Designing a minibinder against a Rhizobium leguminosarum response regulator

The surface that the binder covers is a helical stretch of the target, with neighbouring loops, where hydrophobic side chains lie among acidic ones. The target is a response regulator from Rhizobium leguminosarum, possibly just one domain of it, and the binder is a 78-residue minibinder. All structures and effects on binding described here come from computer prediction, not from experiments.

Target sequence: MANRLPASVLLLEDEAIIAIDAEEMLAACGVSQVSTHGSEDAALAWLSTNTPDLAIIDARLKDGLCSGVAGHLVERAIPFIVYSGDMGGAAAEDGSFGKGVWLSKPCTPGQFEETIRQAMASIPEA

Starting binder sequence: GKKRIIPSFYPRTGEVKVRKPDKLSEEDKKIVDQVLSIIYFIAKTMPDKDSAIKYLRKFMKRVNEVLPDYLIELIVQN

Predicted structure:
């Protein structure tokens, strides 16, 4: 099967250094159209007029869990990665996050790319 | 008093001049720790030294564009 990479990615991460690392890992696998937002409200606003091919979300921002974004992604059948430093926390109990592919921080560019391809494959092609 | 400033994710122009604070804030320490942790992780886990250097050069270029000079100096010293 052909490996599929997203053309556009939504990145939800409120820590600049972590966001830079994620953006560089995306660039390393050929994804350069990345929309990065540091709050749930900003991400939801962007989603109201845009549809990414994939989202990468930190389940836990400084303001709390991003359950609203996760639910929105599920509702629109947008594939997503839950990129988390805490794989077993309260986010694991929220059913919306369970629809995403989970990836532990930190990871190598190779692991990041593999997880992206896994998330893209989880959505049936029409 | 002096305040720490972290530039926005995508600084568009020039250097942001930020005064060195009297003490490092907890957020400043966290930022330095995050950068050093990523450097260490890449150095330990990439398949070869050339791959690690190539990635870290790109990563640090981006970090240098975002962080104030006093934090860059601390990172370089460690």
């Amino acid at each position: 099967m052909a490996n599929r990479l997203p053309a556009s990615v939504l990145l939800l991460e409120d820590e600049a250094i972590i966001a830079i690392d994620a953006e560089e890992m995306l660039a390393a696998c050929g994804v350069s159209q990345v929309s990065t937002h540091g709050s749930e409200d900003a991400a939801l606003a962007w989603l109201s007029t845009n549809t990414p091919d994939l989202a990468i979300i930190d389940a836990r921002l400084k303001d709390g869990l991003c359950s609203g974004v996760a639910g929105h992604l599920v509702e629109r059948a947008i594939p997503f990665i839950v990129y988390s430093g805490d794989m077993g926390g309260a986010a694991a109990e929220d059913g919306s996050f369970g629809k995403g592919v989970w990836l532990s921080k930190p990871c190598t560019p190779g692991q990041f790319e593999e997880t992206i391809r896994q998330a893209m494959a989880s959505i049936p092609e029409a | 008093g002096k305040k720490r400033i972290i530039p926005s994710f995508y600084p568009r122009t020039g250097e942001v001049k930020v005064r060195k604070p009297d003490k490092l804030s907890e957020e400043d320490k966290k930022i330095v720790d995050q950068v050093l942790s990523i450097i260490y992780f890449i150095a330990k886990t990439m398949p070869d030294k050339d791959s690690a250097i190539k990635y870290l050069r790109k990563f640090m270029k981006r970090v240098n564009e975002v962080l104030p000079d006093y934090l860059i100096e601390l990172i370089v010293q460690n």

At the start, the binder's first helix lays I31, Q34 and V35 against target I17, I38 against D21, and F41 across P106, C107 and T108. Its second helix brings Y55, F59 and R62 to the target's stretch from I20 to M25. Each variant is built on the working design, the best so far, and compared with it. Mutations always refer to binder residues.

From what the model says, combining T45->V, S51->E and Y55->K likely diminishes binding. Y55 hydrogen-bonds to the side chain and backbone of target D21 and lies against E24, M25 and P109. Lysine forms a salt bridge with D21 but keeps only P109 of the others, and the binder shifts. Neither V45 nor E51 holds a contact, so the likeliest reading is that a charge pair cannot replace the ring's broad fit.

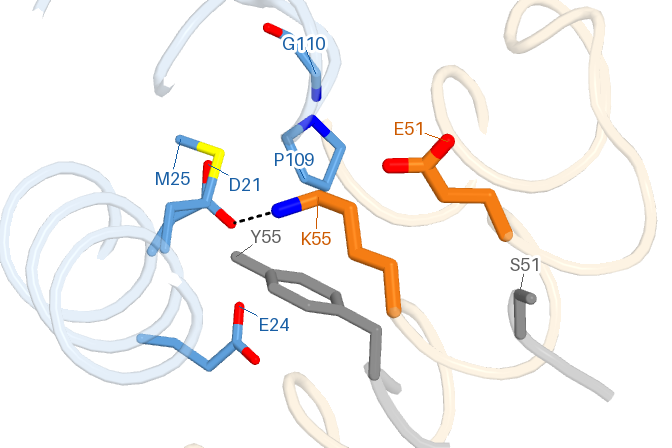
Y55->K and S51->E near target D21, E24, M25 and P109, with old side chains gray, new ones orange and target residues blue. In every panel, a dashed line is a polar contact in that particular model; the description keeps to bonds found in a majority of the models.

Following F9->L, Y55->E and R62->L, the predicted complex is far less stable, and the model cannot place the binder reliably. F9 has no lasting contact, but R62 normally forms salt bridges with target E23 and E24. Losing that positive charge while putting a carboxylate beside target D21 probably suits this acidic surface poorly.

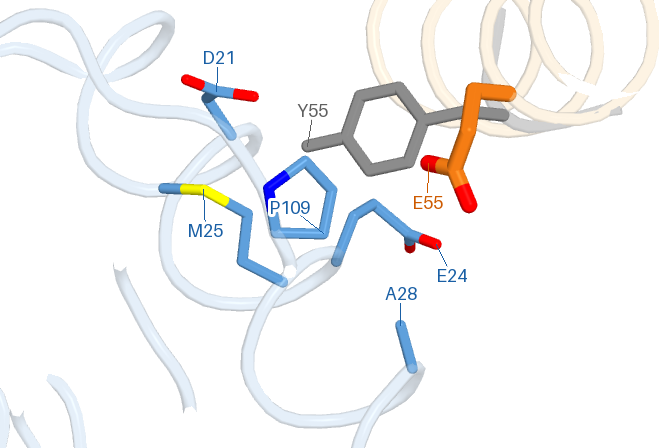
Y55->E, overlaid on the earlier pose, with target D21, E24, M25 and P109.

It seems from the prediction that the Y10->I, F41->Y variant binds about as strongly as the working design. Tyrosine keeps the ring's contacts with target P106, C107 and T108 and adds a hydrogen bond to Q111, while I10 reaches A16. The extra contacts bring no net gain, perhaps because exposed polar groups are already well served by water.

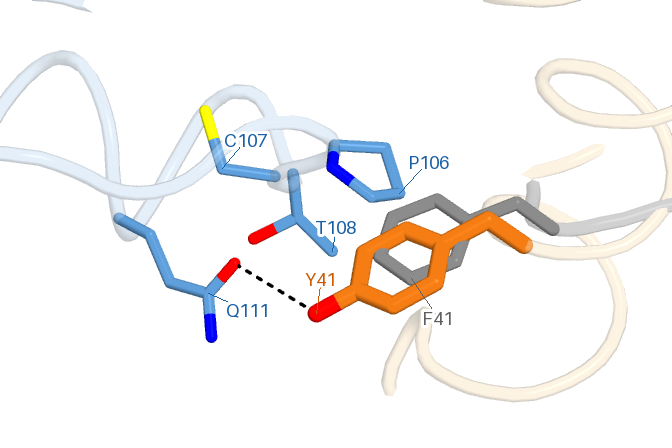
F41->Y beside target P106, C107, T108 and Q111.

The variant with I31->F, I38->Y and M46->Q has been compared with the working design, and its predicted binding is worse. F31 still meets target I17, and Y38 spreads from D21 onto I17, I18 and P106, but Q46 only grazes P109, where methionine rested. The binder shifts, and its K30 and Q34 lose their polar bonds to target E15. The larger rings may gain their contacts by displacing the helix.

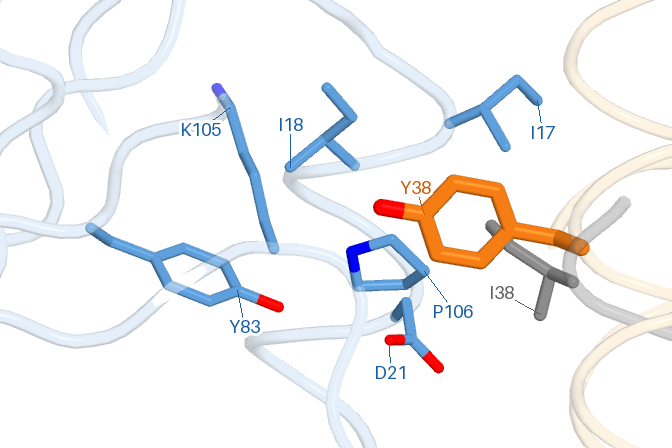
I38->Y among target I17, I18, D21 and P106.

According to the model, Q34->K, F41->M and R62->Y together likely weaken binding greatly, leaving no dependable pose. They remove the glutamine that bonds to target E15, the ring over P106 to T108 and the arginine paired with E23 and E24. Any of these losses could matter.

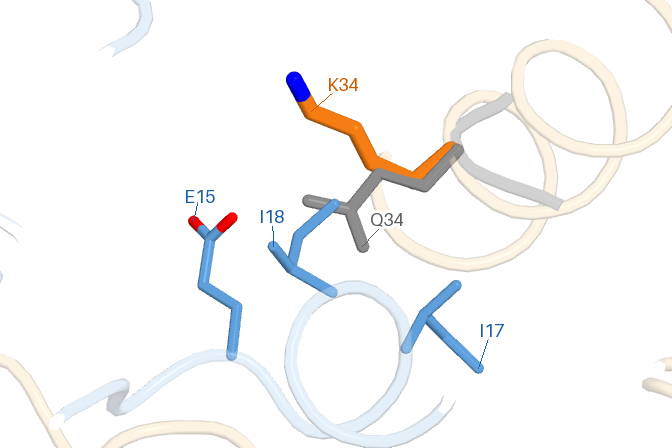
Q34->K, superimposed on the earlier pose, near target E15, I17 and I18.

Following P11->K, D50->E and M60->I, the modelled complex is about equally stable. None of these positions holds on to the target before or after, which fits the outcome. A salt bridge appears between binder R4 and target E23 without evident benefit. The starting sequence remains the working design.

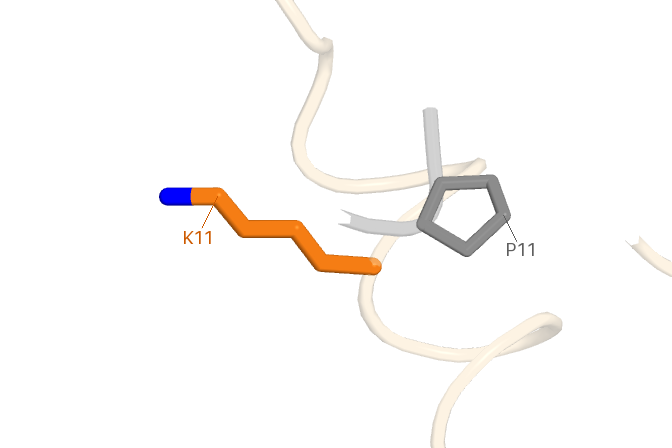
P11->K, with the old binder laid onto the new pose and no target residue near enough to draw.

The V35->A, K58->A, F59->S variant seems, in the model, to bind far less strongly than the working design, and its position is uncertain. V35 normally rests on target I17 and F59 on I20 and D21, while K58 just brushes E24. Shrinking the first two probably strips away much of the hydrophobic cover for the two isoleucines.

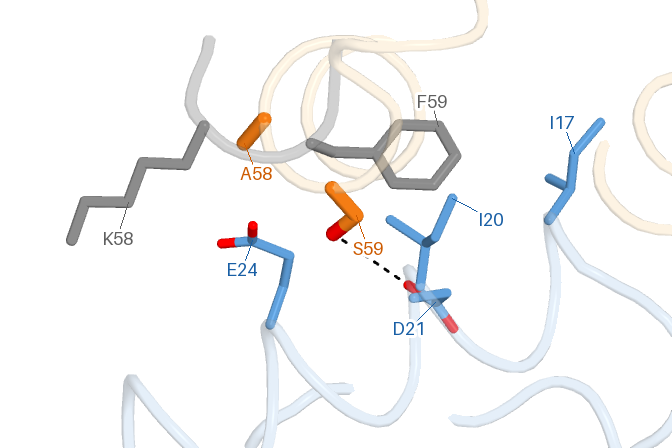
F59->S and K58->A facing target I17, I20, D21 and E24.

Pairing I38->F with F59->L is judged far worse for predicted binding, and yields no trustworthy arrangement. Both original residues touch target D21, and F59 also covers I20. Since both replacements are hydrophobic, shape probably matters here: a ring at 38 may crowd the site, or leucine at 59 may underfill it.

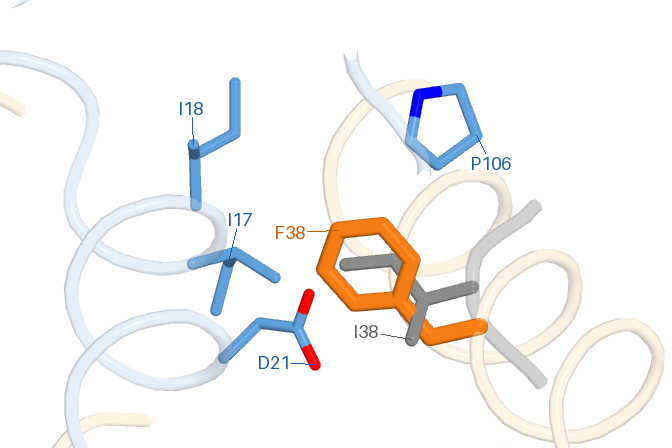
I38->F next to target I17, I18, D21 and P106.

The model suggests that Q34->L, K58->R and R62->Y likely diminish binding sharply, and it finds no convincing pose. Leucine cannot make the hydrogen bond from Q34 to target E15, and tyrosine cannot make the salt bridges from R62 to E23 and E24. The extra arginine at 58, a position that scarcely reaches E24, apparently does not compensate.

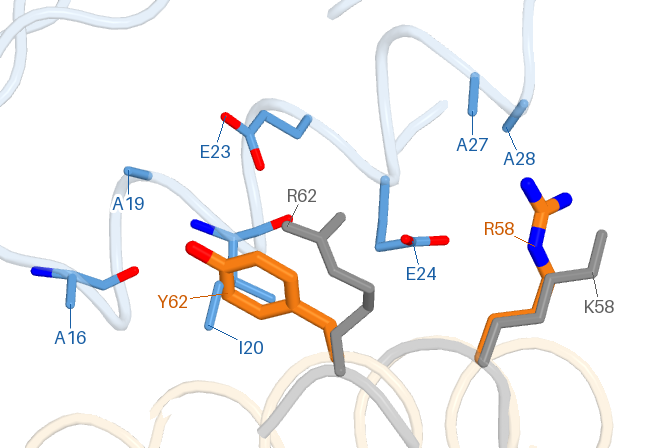
R62->Y and K58->R, overlaid on the earlier pose, by target I20, E23 and E24.

Following I31->V, M46->Y and F59->W, the complex is predicted to be less stable. Tryptophan keeps target I20 and D21 and adds both packing and a backbone hydrogen bond at I17. Y46 stays on P109, while the shorter V31 nearly loses I17. That loss, or the cost of fitting larger rings, may outweigh the new bond.

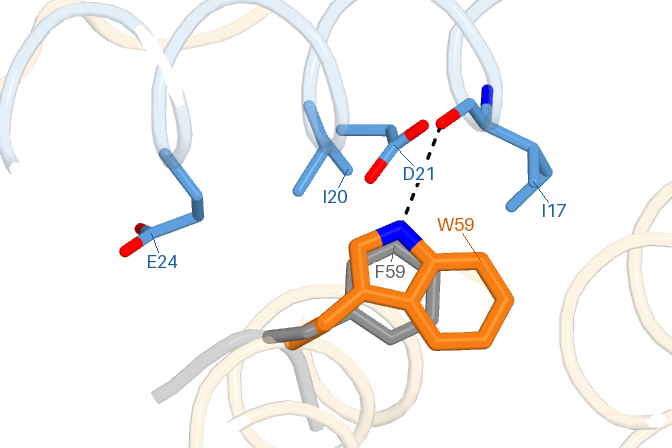
F59->W against target I17, I20, D21 and E24.

It appears from the model that the I31->Y, I42->K, N78->Q variant binds more strongly than the working design. I42 only skims target P109, whereas lysine packs against it, forms a salt bridge with D21 and hydrogen-bonds to the backbone of C107. Its long carbon chain and charged tip suit a proline beside an acid. Y31 touches E15 and I17 only lightly and Q78 makes no lasting contact, so K42 is the likeliest contributor, though it is not tested alone. All three mutations are carried forward.

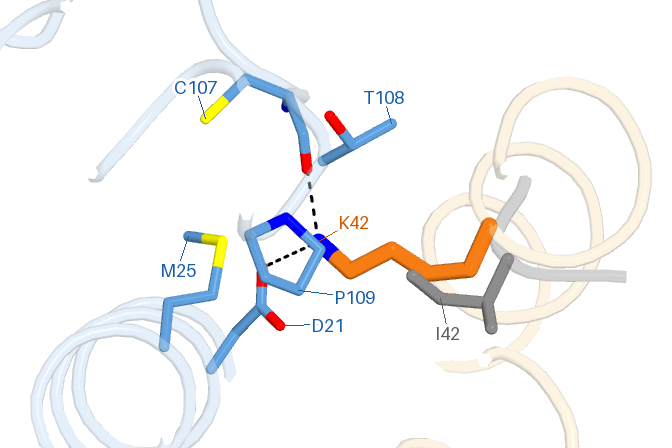
I42->K between target D21, C107, T108 and P109.

The T45->N, L67->N variant, set against this new working design, has better predicted binding. Position 45 still just grazes target T108, and N67 gives up the leucine's contact with I17. Elsewhere, binder Y31 and I38 settle onto I17 and V63 onto I20. The gain may come from this adjusted packing, since neither asparagine adds a contact. Both are kept.

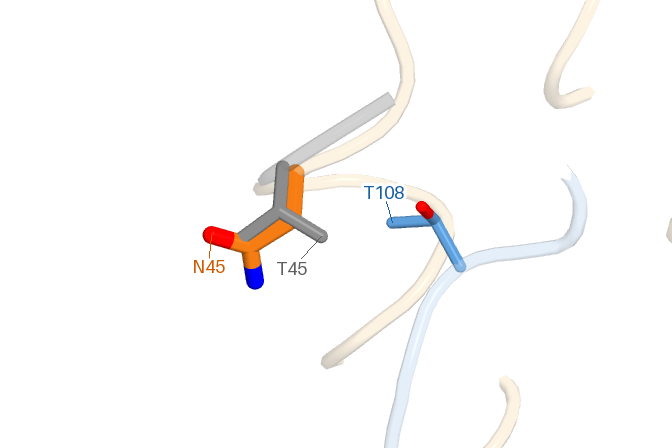
T45->N near target T108.

From what the model says, R4->Y, K42->M and F59->K likely reduce binding severely, with no reliable placement. R4 has no regular partner, but methionine cannot reproduce the bonds from K42 to target D21 and C107. Lysine at 59 also puts a charge where a ring covered I20. Both changes plausibly contribute.

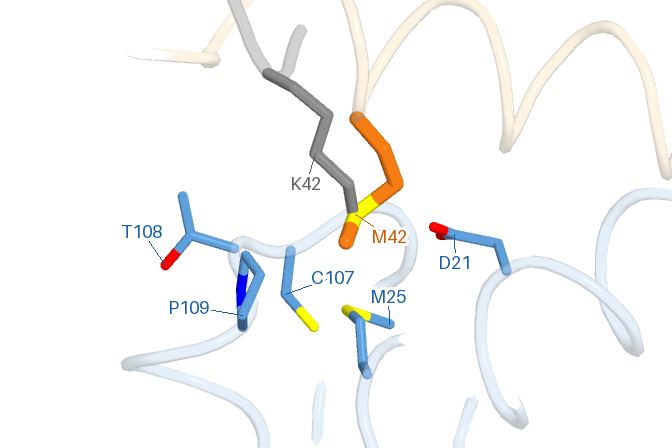
K42->M, laid onto the earlier pose, with target D21, C107, T108 and P109.

After R4->L, Y10->F and F41->M, the modelled complex is much less stable and its geometry is in doubt. In the working design, Y10 lies on target A16 and I20, and F41 on P106 and C107. This is another poor result involving M41, which suggests that a flexible chain is no substitute for a ring on this loop, although other mutations accompany it each time.

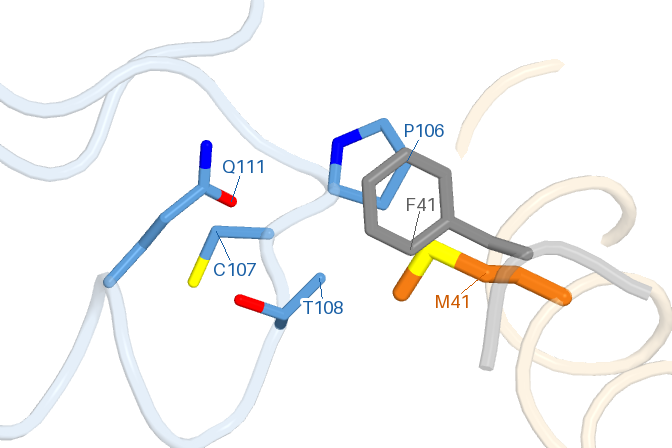
F41->M beside target P106, C107, T108 and Q111.

It seems that the D22->K, V66->L variant binds far less strongly than the working design, according to the prediction. Binder position 22 stays clear of the target, and leucine rests on target I20 just as valine does. Binder F59 gains a contact with I17 while I38 loses one. These small differences do not explain so large a drop.

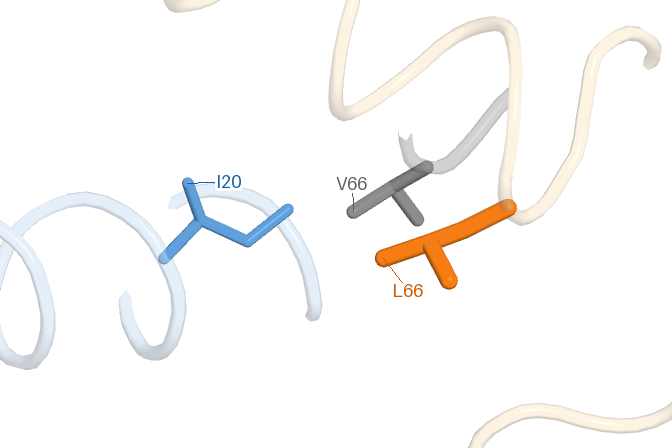
V66->L next to target I20.

The R4->H, V35->A, I38->N variant is judged to have far worse predicted binding, and it adopts a different pose. A35 moves from target I17 to D21, N38 loses I17 and scarcely reaches D21, and position 4 remains unengaged. The branched side chains at 35 and 38 probably help seat the first helix on I17, a job that smaller or polar ones do poorly.

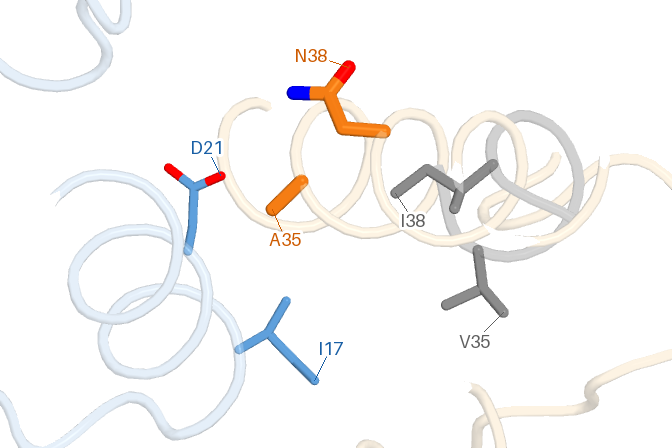
I38->N and V35->A by target I17 and D21, with the old binder laid onto the new pose.

The model indicates that Q34->W, K42->F and K58->N likely diminish binding greatly. W34 extends the glutamine's contacts from target I17 and I18 to E15 and K105, and position 58 still only brushes E24. F42 lies against D21, T108 and P109 but makes neither of the lysine's polar bonds. Covering an aspartate without a charged partner is probably costly, despite the added packing.

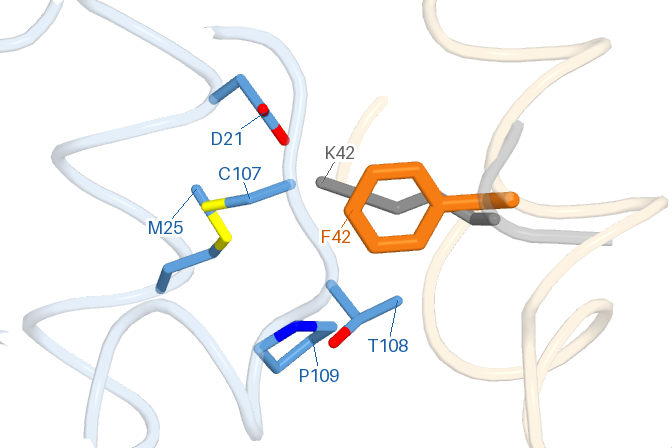
K42->F among target D21, C107, T108 and P109.

Following D48->E, V66->L and L71->E, the predicted complex is more stable, and these mutations are adopted. L66 keeps target I20, and neither glutamate holds a target contact. Binder F59 gains I17, while Q34 loses I18 and V63 loses I20. The contacts do not account for the improvement. Because V66->L also appears in a much poorer variant, the accompanying mutations probably make the difference, perhaps through the binder's own fold or charge.

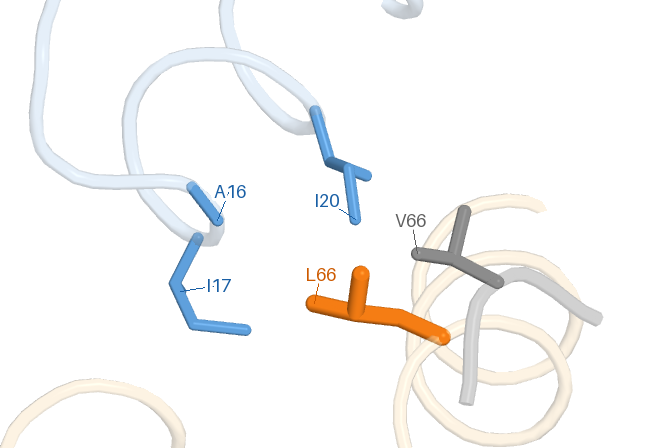
V66->L facing target A16, I17 and I20.

The best design overall carries I31->Y, I42->K, T45->N, D48->E, V66->L, L67->N, L71->E and N78->Q. Its predicted binding is far better than that of the starting design, and the model is confident about its interface.

Final binder sequence: GKKRIIPSFYPRTGEVKVRKPDKLSEEDKKYVDQVLSIIYFKAKNMPEKDSAIKYLRKFMKRVNELNPDYEIELIVQQ

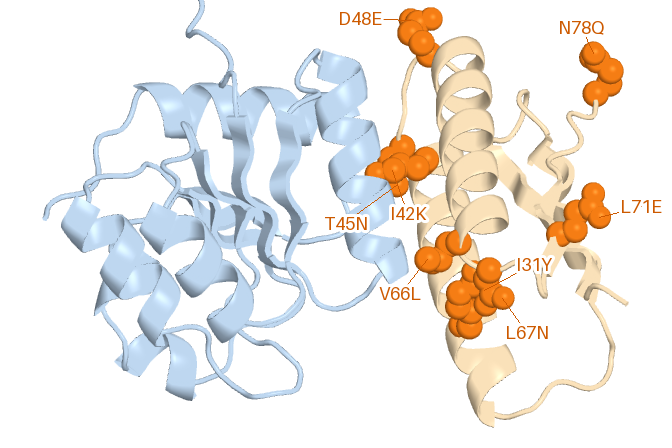
The whole final complex, with the target pale blue, the binder pale orange and side chains that differ from the start as orange spheres.

The predictions favor a binder that covers the target's hydrophobic residues and pairs with the acids beside them. Target I17 is covered by binder Y31, Q34, V35, I38, F59 and V63, and target I20 by F59, L66 and the stem of R62. Branched hydrophobic residues are favored at 35 and 38, and phenylalanine at 59. Position 41 appears to need a ring over target P106 to T108, whether phenylalanine or tyrosine, with M46 nearby on T108 and P109. For the acids, the favored partners are lysine at 42 and tyrosine at 55 for target D21, and arginine at 62 for E23 and E24.

The predictions disfavor giving up K42, Y55 or R62, shrinking the hydrophobic residues at 35 and 59, and placing a ring or a small polar residue at 38. Extra contacts from larger side chains do not reliably help. Every variant combines mutations, so these preferences for individual positions remain inferences.